# Refining a minibinder against a HIT domain-containing protein

The target was a HIT domain-containing protein from Actinomycetes.

Target sequence: MTPAPIAPACPFCETLAGTDADAVVVADAGDAVAVLDRCPVAPGHVLVIPRRHAASLEELTDVECGAVMSLARDVAGAVRAGLAPAVNLHLSDGHEAEQDVPHVHLHVIPRHEGDGVVIDLPGERPGRHEFERVADGLRAQMGC

Starting binder sequence: GEYIKFKEYTPEEIIEKLAEEENPRIAMINAFFFMIYLGLPEEYYNKYLEKFKKAKTKEEKRKVLKEILKKAEEYKKSQ

Backbone model:
């Protein structure tokens, strides 16, 4: 009988503590660490993560925000230098935005034309006629 | 640093350019993406990242990058 697994408090904290042998740490910048995404949407999909457990952006210090973004810039630069002509940076802050791990993580996603990757911005553009009706309603409400 | 467009160079030319990077963090990131570019299976990533982290001279870095290339070529032949 195998022992019951101890539920981890945070899988990113386990990765950063070195207790996940399968994790691939790409770079360690102290306050921020870059790791390979476990379920990549594209080859080379990397996460940039603050070392300290912070569930939301508002919990990060200015220094931590800077460290995360600076490391993401370095990763994106390396992607664009060799692997892909473009990148997306994507971050969900809050479970309503589909943040599935409550530890801030910034996706760096390599992109190619026609690669089939869909980033989470599927807004519908209203038709010209529908858009003009919405605009007219707003102007009426504002006394314009 | 200047962008190195991998597809515009031979793997040997890429290795020479990557070995010139003096910033250790950038050099590690570059080595990681070189492995991705070559199609090296993920199970080898930690091995070569650790070797690259220990390489102190440009010649040692070049040697690790050549090992990466050789492994990727061997993997393709075994497919």
């Amino acid at each position: 009988m195998t022992p019951a697994p101890i539920a981890p408090a945070c899988p990113f904290c386990e990765t950063l503590a070195g207790t996940d042998a399968d994790a691939v740490v790409v770079a360690d910048a102290g306050d921020a660490v870059a790791v390979l995404d476990r379920c990549p949407v594209a080859p080379g999909h990397v996460l940039v993560i603050p070392r300290r457990h912070a569930a939301s952006l508002e919990e990060l210090t200015d220094v931590e925000c800077g460290a995360v973004m600076s490391l993401a810039r370095d990763v994106a630069g390396a992607v664009r230098a060799g692997l892909a002509p473009a990148v997306n940076l994507h971050l969900s802050d809050g479970h309503e935005a589909e943040q599935d791990v409550p530890h801030v993580h910034l996706h760096v996603i390599p992109r190619h034309e026609g690669d089939g990757v869909v980033i989470d911005l599927p807004g519908e553009r209203p038709g010209r006629h529908e858009f003009e009706r919405v605009a007219d309603g707003l102007r009426a409400q504002m006394g314009c | 640093g200047e962008y190195i467009k991998f597809k515009e160079y031979t793997p040997e030319e890429i290795i020479e350019k990557l070995a010139e990077e003096e910033n250790p963090r950038i050099a590690m990131i570059n080595a990681f993406f070189f492995m991705i570019y070559l199609g090296l299976p993920e199970e080898y990533y930690n091995k070569y990242l650790e070797k690259f982290k220990k390489a102190k001279t440009k010649e040692e870095k070049r040697k690790v990058l050549k090992e990466i290339l050789k492994k990727a070529e061997e993997y393709k032949k075994s497919q």

All structures and binding changes were computed rather than measured, each outcome reflecting how a structure prediction model judged that variant's interface.

## Helix 3 and the N-terminal loop

In step 1, Glu42Met made for an essentially unchanged binder in the prediction. Glu42, in the binder's helix 3, lay against target Leu36, and methionine did the same, so a more hydrophobic side chain apparently offered little here. Elsewhere, binder Tyr3 traded target Arg80 for Ala78 and a hydrogen bond to Asp74, while binder Ile29 and Phe33 lost some packing. The starting design remained the baseline.

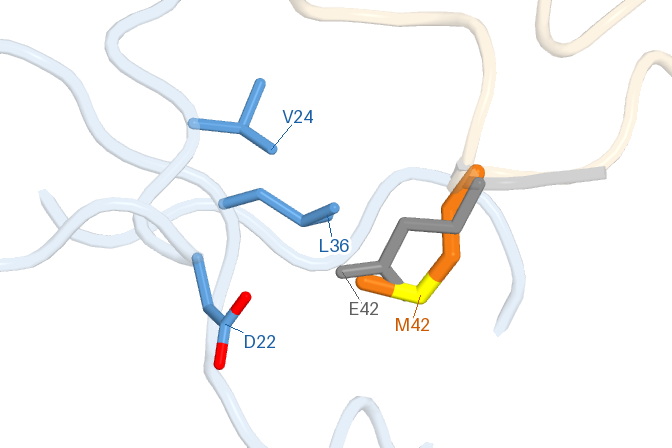
Glu42Met, with the old side chain in gray, the new one in orange, and target Asp22, Val24 and Leu36 in blue. Throughout, dashed lines are the polar contacts of just the one model drawn; the discussion ignores those that don't recur across predictions.

Once Ile4Arg + Phe32Tyr was made in step 2, the binder was expected to grip the target more loosely than the baseline did. In the N-terminal loop, Ile4 had formed a backbone hydrogen bond with target Ala81, whereas arginine only grazed Ala81 and Gly82. In helix 2, Tyr32 kept target Val26 and Leu36 but lost Val46. A hydroxyl may suit that nonpolar patch poorly, although either substitution could have been responsible.

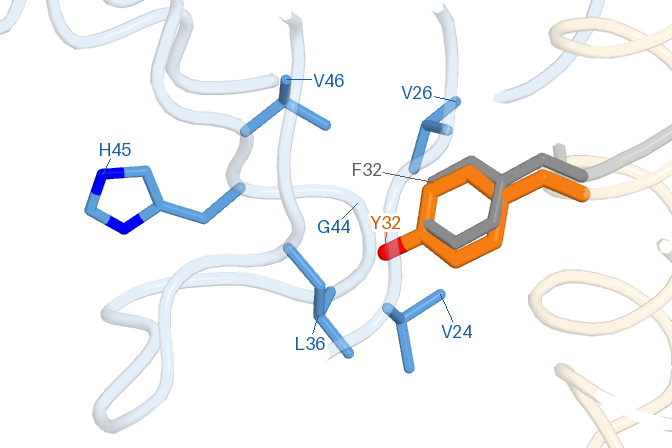
Phe32Tyr among target Val26, Leu36, Gly44 and Val46.

In the presence of Tyr3Ile + Ile36Trp, in step 3, modelled binding appeared greatly diminished. Binder Tyr3 had rested on target Arg80 and Ala81, and binder Ile36 on target Pro43, Gly44 and Leu83. The variant could not be placed reliably on the target, so its contacts were unknown. Removing the loop's aromatic ring and crowding position 36 with tryptophan were both plausible causes.

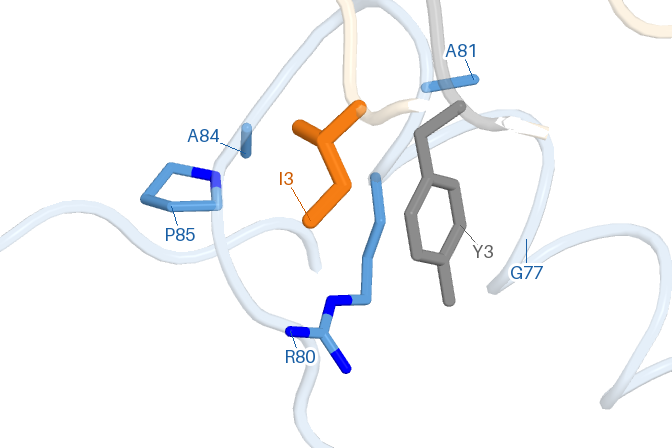
Tyr3Ile near target Gly77, Arg80, Ala81, Ala84 and Pro85.

## The face of helix 2

In step 4, the Ile26Val + Tyr37Val variant's predicted engagement with the target faded. Binder Ile26 had leaned on target Asp74, and the shorter valine found no consistent partner. Position 37 was at the fringe of the interface before and after, near target Leu83. Binder Tyr3 shifted its contacts, and binder Ile29 lost target Asp74 and Val75, suggesting that the pair loosened the packing along helix 2.

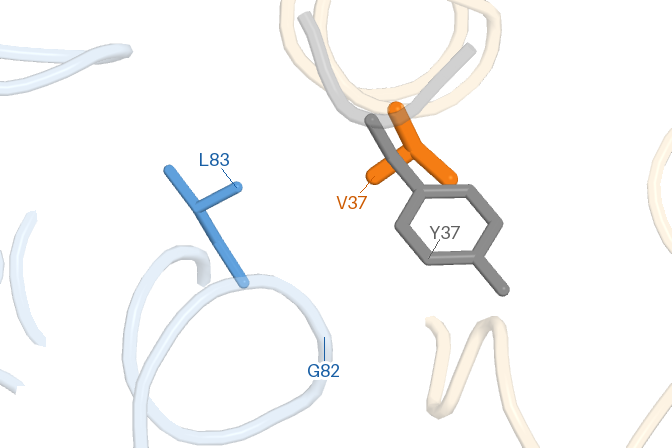
Tyr37Val beside target Gly82 and Leu83.

Introduced in step 5, Phe32Thr + Phe33Tyr gave a computed affinity that was compromised. The small threonine retained target Val26 but no longer reached Leu36 or Val46. Binder Phe33 had occupied a nonpolar surface formed by target Gly44, Val46, Val75, Ala78, Val79 and Leu83. Tyrosine kept all but Val46 and added a hydrogen bond to the Gly44 backbone, while binder Phe6 gained a backbone hydrogen bond with target Gly82. These bonds seemingly did not repay the lost packing.

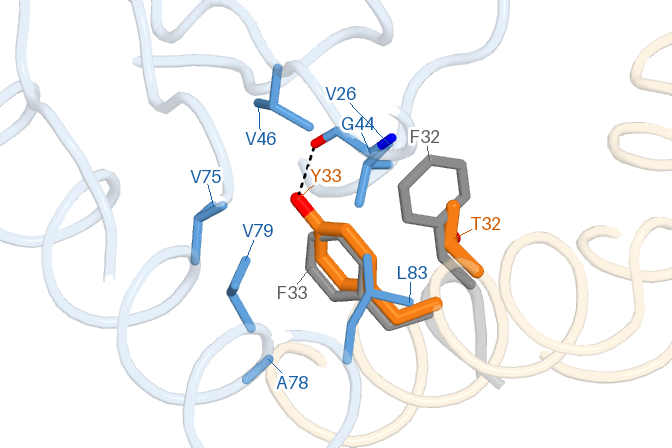
Phe32Thr + Phe33Tyr with target Val26, Gly44, Val46, Val75 and Leu83.

In step 6, Phe33Asn + Glu42Gln was built from the baseline, still the starting design, and was predicted to be the stronger binder. Asn33 kept only target Leu83 from the phenylalanine's broad footprint, and Gln42 lay on target Leu36 as glutamate had, without the negative charge. Binder Phe6 gained packing against target Leu83 and a backbone hydrogen bond with Gly82.

A smaller residue at position 33 may have let the loop settle closer, but that hydrogen bond had also appeared in steps 2 and 5. The contacts therefore did not fully explain the gain, and neither substitution could be credited alone. Both were carried forward in the new baseline.

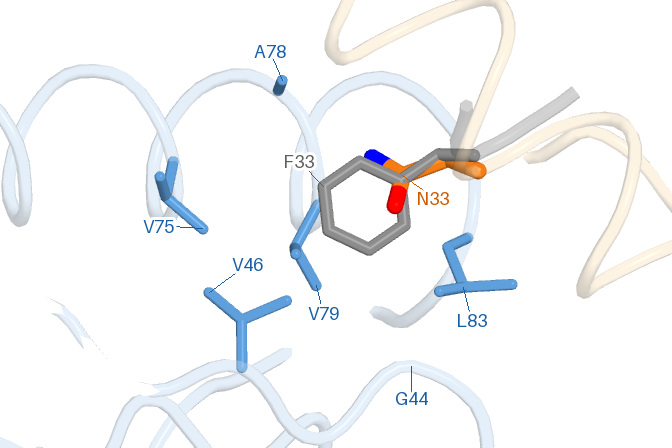
Phe33Asn facing target Gly44, Val46, Val75, Ala78, Val79 and Leu83.

## The loop and helices around the rim

Lys7Pro, in step 7, made for a far worse predicted binder. Lys7 had no lasting contact with the target, yet the proline variant had no dependable binding position. Lost contacts could not account for this. Proline restricts the backbone and lacks an amide hydrogen, so it may have distorted the loop where the adjacent Phe6 bonded to target Gly82.

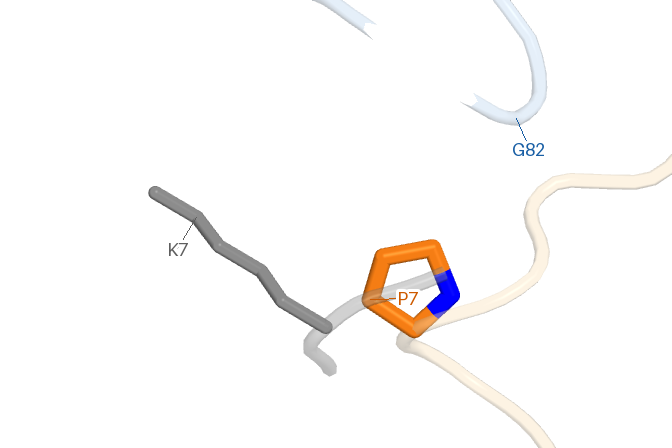
Lys7Pro with target Gly82.

With Arg25Gly + Ile29Val made in step 8, the binder was expected to hold the target much more loosely. In the baseline, Arg25 lay along target Ala29 and Leu71 and formed a salt bridge with Asp74, while binder Ile29 nestled among target Val26, Ala27, Asp74, Val75 and Ala78. No trustworthy complex emerged for the variant. Glycine removes the charge and tends to destabilize helices, and valine shortens a well-surrounded side chain, so either could have contributed.

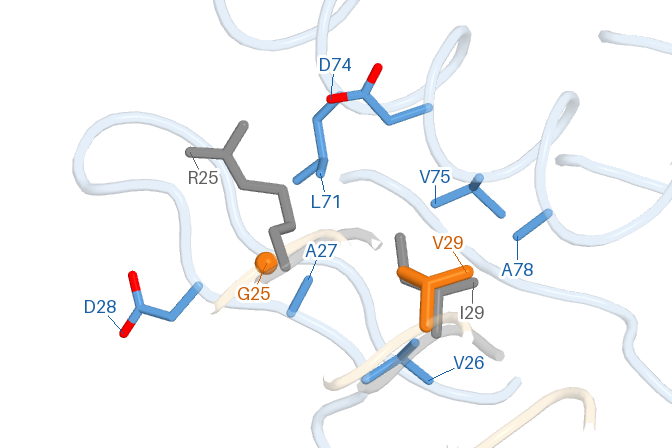
Arg25Gly + Ile29Val with target Val26, Ala27, Leu71, Asp74 and Val75.

In the presence of Tyr45Arg, in step 9, computed binding appeared sharply diminished. Tyr45, in helix 3, had covered target Val24 and Leu36, and with arginine the binder's placement became uncertain. A flexible, charged side chain was probably a poor replacement for a flat ring over these aliphatic residues.

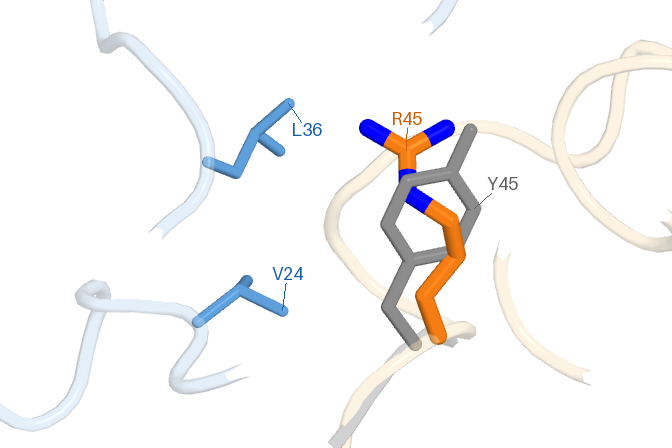
Tyr45Arg, laid onto the baseline's pose, with target Val24 and Leu36.

In step 10, the Tyr3Leu variant's engagement with the target was predicted to fall steeply. Tyr3 touched target Arg80 in the baseline, and the variant could not be positioned with confidence. Unlike step 3, this step isolated position 3. Both results were consistent with a need for tyrosine's ring or hydroxyl that an aliphatic side chain could not meet.

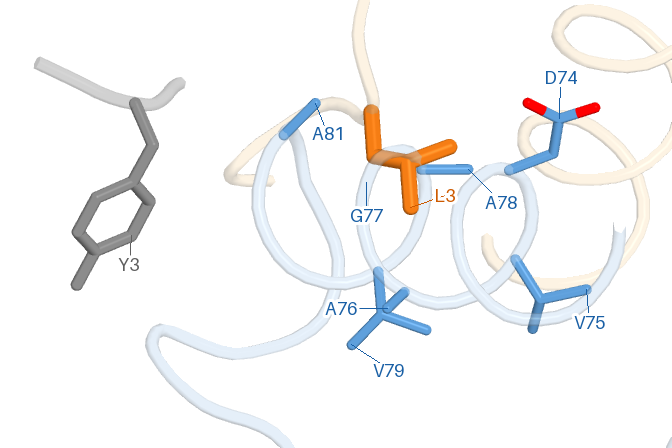
Tyr3Leu, laid onto the baseline's pose, with target Asp74, Gly77, Ala78 and Ala81.

## The hydrophobic contacts of helix 2

Introduced in step 11, Ile36Leu gave a predicted affinity that was severely compromised. Binder Ile36 had fitted against target Pro43, Gly44 and Leu83, and the variant's binding arrangement was left unresolved. Because the two side chains have the same size and differ in branching, this site appeared to select for shape as well as hydrophobicity. That reading also fitted the tryptophan variant of step 3.

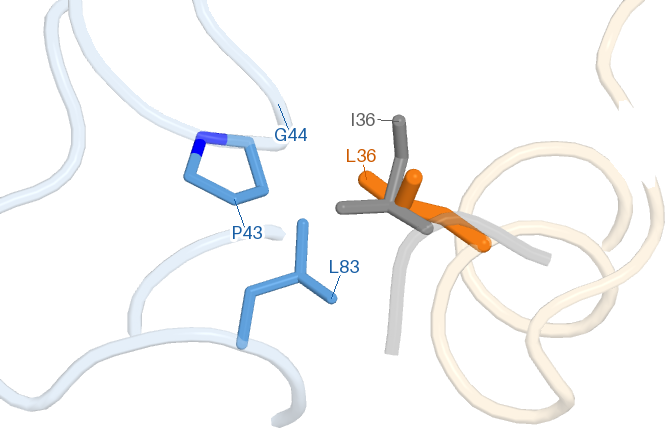
Ile36Leu against target Pro43, Gly44 and Leu83.

The Phe32Leu variant of step 12 was modelled as a much weaker binder than the baseline. Phe32 had spanned target Val26, Leu36 and Val46, but leucine reached only Val26, and binder Ile36 lost touch with target Gly44. The breadth of the phenyl ring was probably needed to bridge these strand residues, as the threonine of step 5 had also suggested.

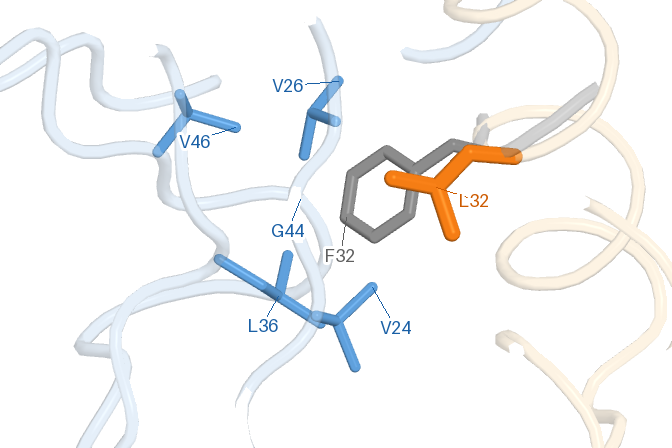
Phe32Leu among target Val26, Leu36, Gly44 and Val46.

## Polar contacts and their neighbors

Against the target, Asn46Val in step 13 made for a far poorer binder by prediction. Asn46, in helix 3, had hydrogen-bonded to the backbone of target Ala23 and rested on Val24. The variant yielded no credible bound arrangement. Valine's side chain cannot form that bond, so the substitution probably removed a polar anchor for the helix.

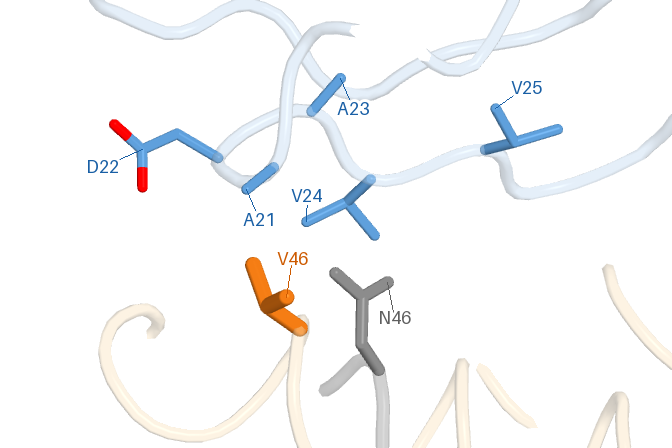
Asn46Val beside target Asp22, Ala23, Val24 and Val25.

Once Phe6Asn + Arg25Met was made in step 14, the expected grip on the target was far looser. Binder Phe6 had lain on target Gly82 and Leu83, with a backbone hydrogen bond to Gly82, and binder Arg25 had paired with target Asp74. The new complex was too uncertain to interpret. Asparagine offers little nonpolar surface and methionine cannot form a salt bridge, but as in step 8, the role of Arg25 was not isolated.

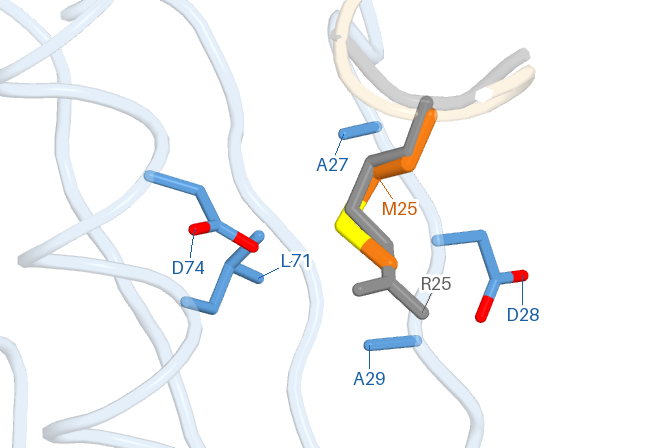
Arg25Met with target Ala27, Ala29, Leu71 and Asp74.

With Gln42Asn present, in step 15, predicted binding appeared essentially unaffected. Glutamine had lain against target Leu36, which the shorter asparagine only brushed. Together with the methionine of step 1, this suggested that close packing at position 42 mattered little. The baseline kept Gln42.

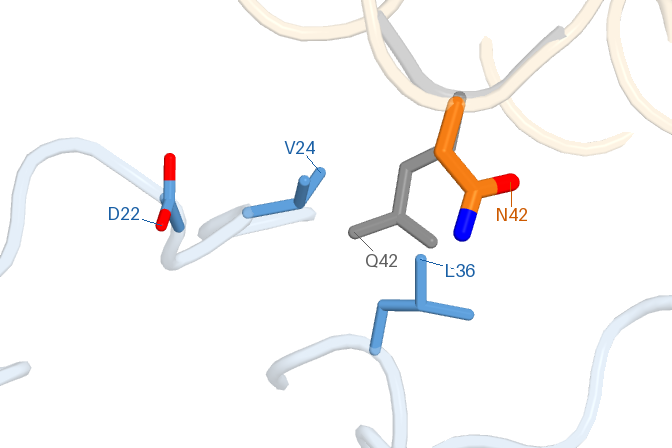
Gln42Asn near target Asp22, Val24 and Leu36.

## Side-chain packing in the loop and helix 2

In step 16, the Ile4Phe variant's modelled engagement with the target intensified. In this baseline, Ile4 made a backbone hydrogen bond with target Gly82. Phenylalanine preserved it and added packing against target Ala81. The larger ring plausibly covered nonpolar surface at the end of the target's helix without disturbing the backbone pairing. Phe4 joined Asn33 and Gln42 in the baseline.

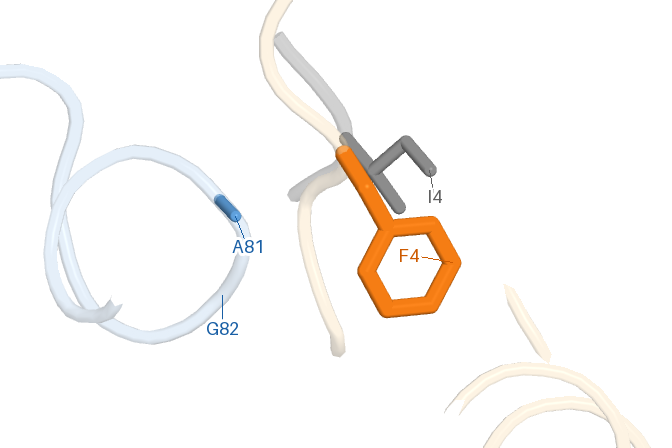
Ile4Phe beside target Ala81 and Gly82.

Introduced in step 17, Met28Ala + Phe32Ala gave a computed affinity that was greatly reduced. Binder position 28 only skimmed target Val26 with either side chain. Ala32 kept target Val26 but gave up Leu36, Gly44 and Val46, and binder Gln42 also lost target Leu36. Removal of the ring was the likelier cause in view of step 12, although a contribution from Met28Ala could not be excluded.

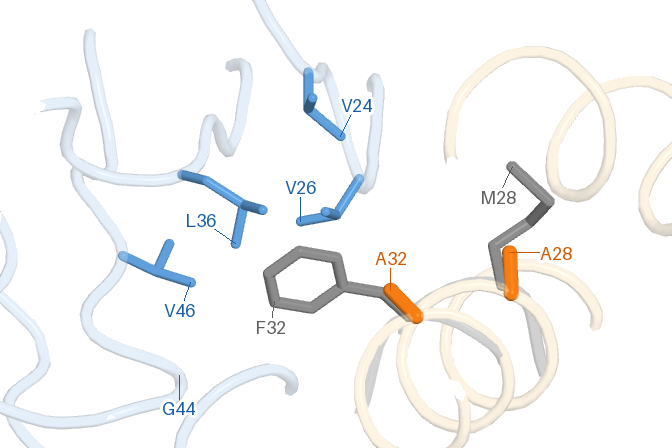
Met28Ala + Phe32Ala with target Val26, Leu36, Gly44 and Val46.

In step 18, Asn33Asp + Tyr37Leu was built from the baseline and was predicted to be by far the weaker binder. Binder Asn33 had rested on target Leu83, which binder Tyr37 scarcely reached, and the variant had no well-defined position on the target. Aspartate would bring a negative charge to the nonpolar surface once covered by Phe33, which may be costly. Tyr37 had also been replaced in the weaker variant of step 4, however, so its loss remained a possible cause.

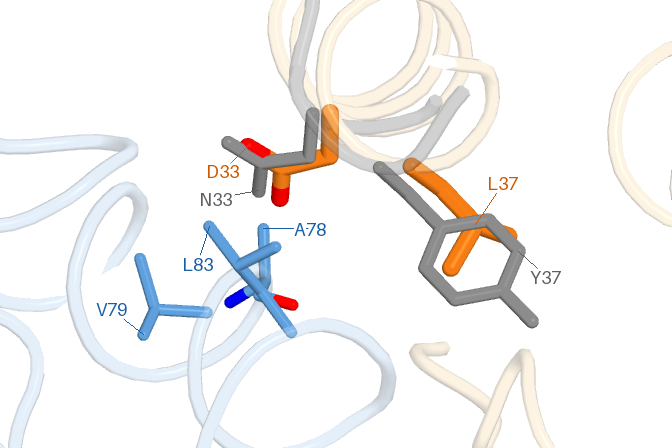
Asn33Asp + Tyr37Leu with target Ala78, Val79 and Leu83.

## The whole interface

The best design was that of step 16, carrying Ile4Phe + Phe33Asn + Glu42Gln. It was predicted to bind far better than the starting design, and its interface was modelled with confidence.

Final binder sequence: GEYFKFKEYTPEEIIEKLAEEENPRIAMINAFNFMIYLGLPQEYYNKYLEKFKKAKTKEEKRKVLKEILKKAEEYKKSQ

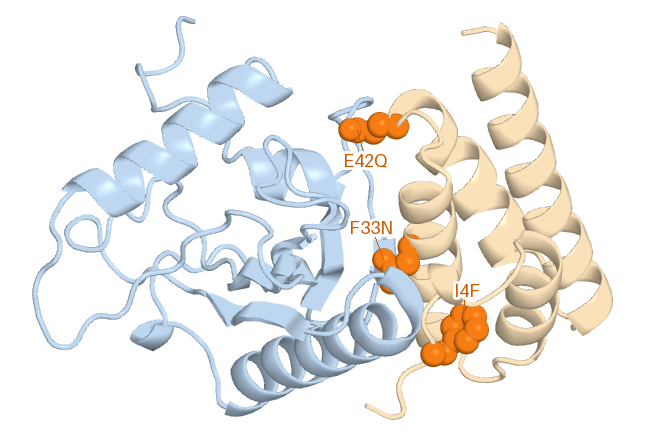
The final complex, with the target in pale blue, the binder in pale orange, and the side chains that differ from the start as orange spheres.

The predictions favored a closely fitted nonpolar face on binder helix 2. The clearest preferences were phenylalanine at position 32, across target Val26, Leu36 and Val46, and isoleucine at position 36, against target Pro43, Gly44 and Leu83. Even leucine served poorly at either site. Paired substitutions also supported, less directly, keeping binder Ile26, Ile29 and the salt bridge from Arg25 to target Asp74. Neutral asparagine at position 33 was favored in combination with Gln42.

On either side of that helix, the predictions favored aromatic packing alongside hydrogen bonds to the target's backbone. In the binder's loop, Tyr3, Phe4 and Phe6 covered target Arg80 through Leu83. In helix 3, Tyr45 covered target Val24 and Leu36, Asn46 bonded to target Ala23, and position 42 was tolerant. The substitutions to avoid were proline at binder position 7, aliphatic replacements for Tyr3, smaller residues at position 32, arginine at 45, valine at 46 and, more tentatively, a negative charge at 33.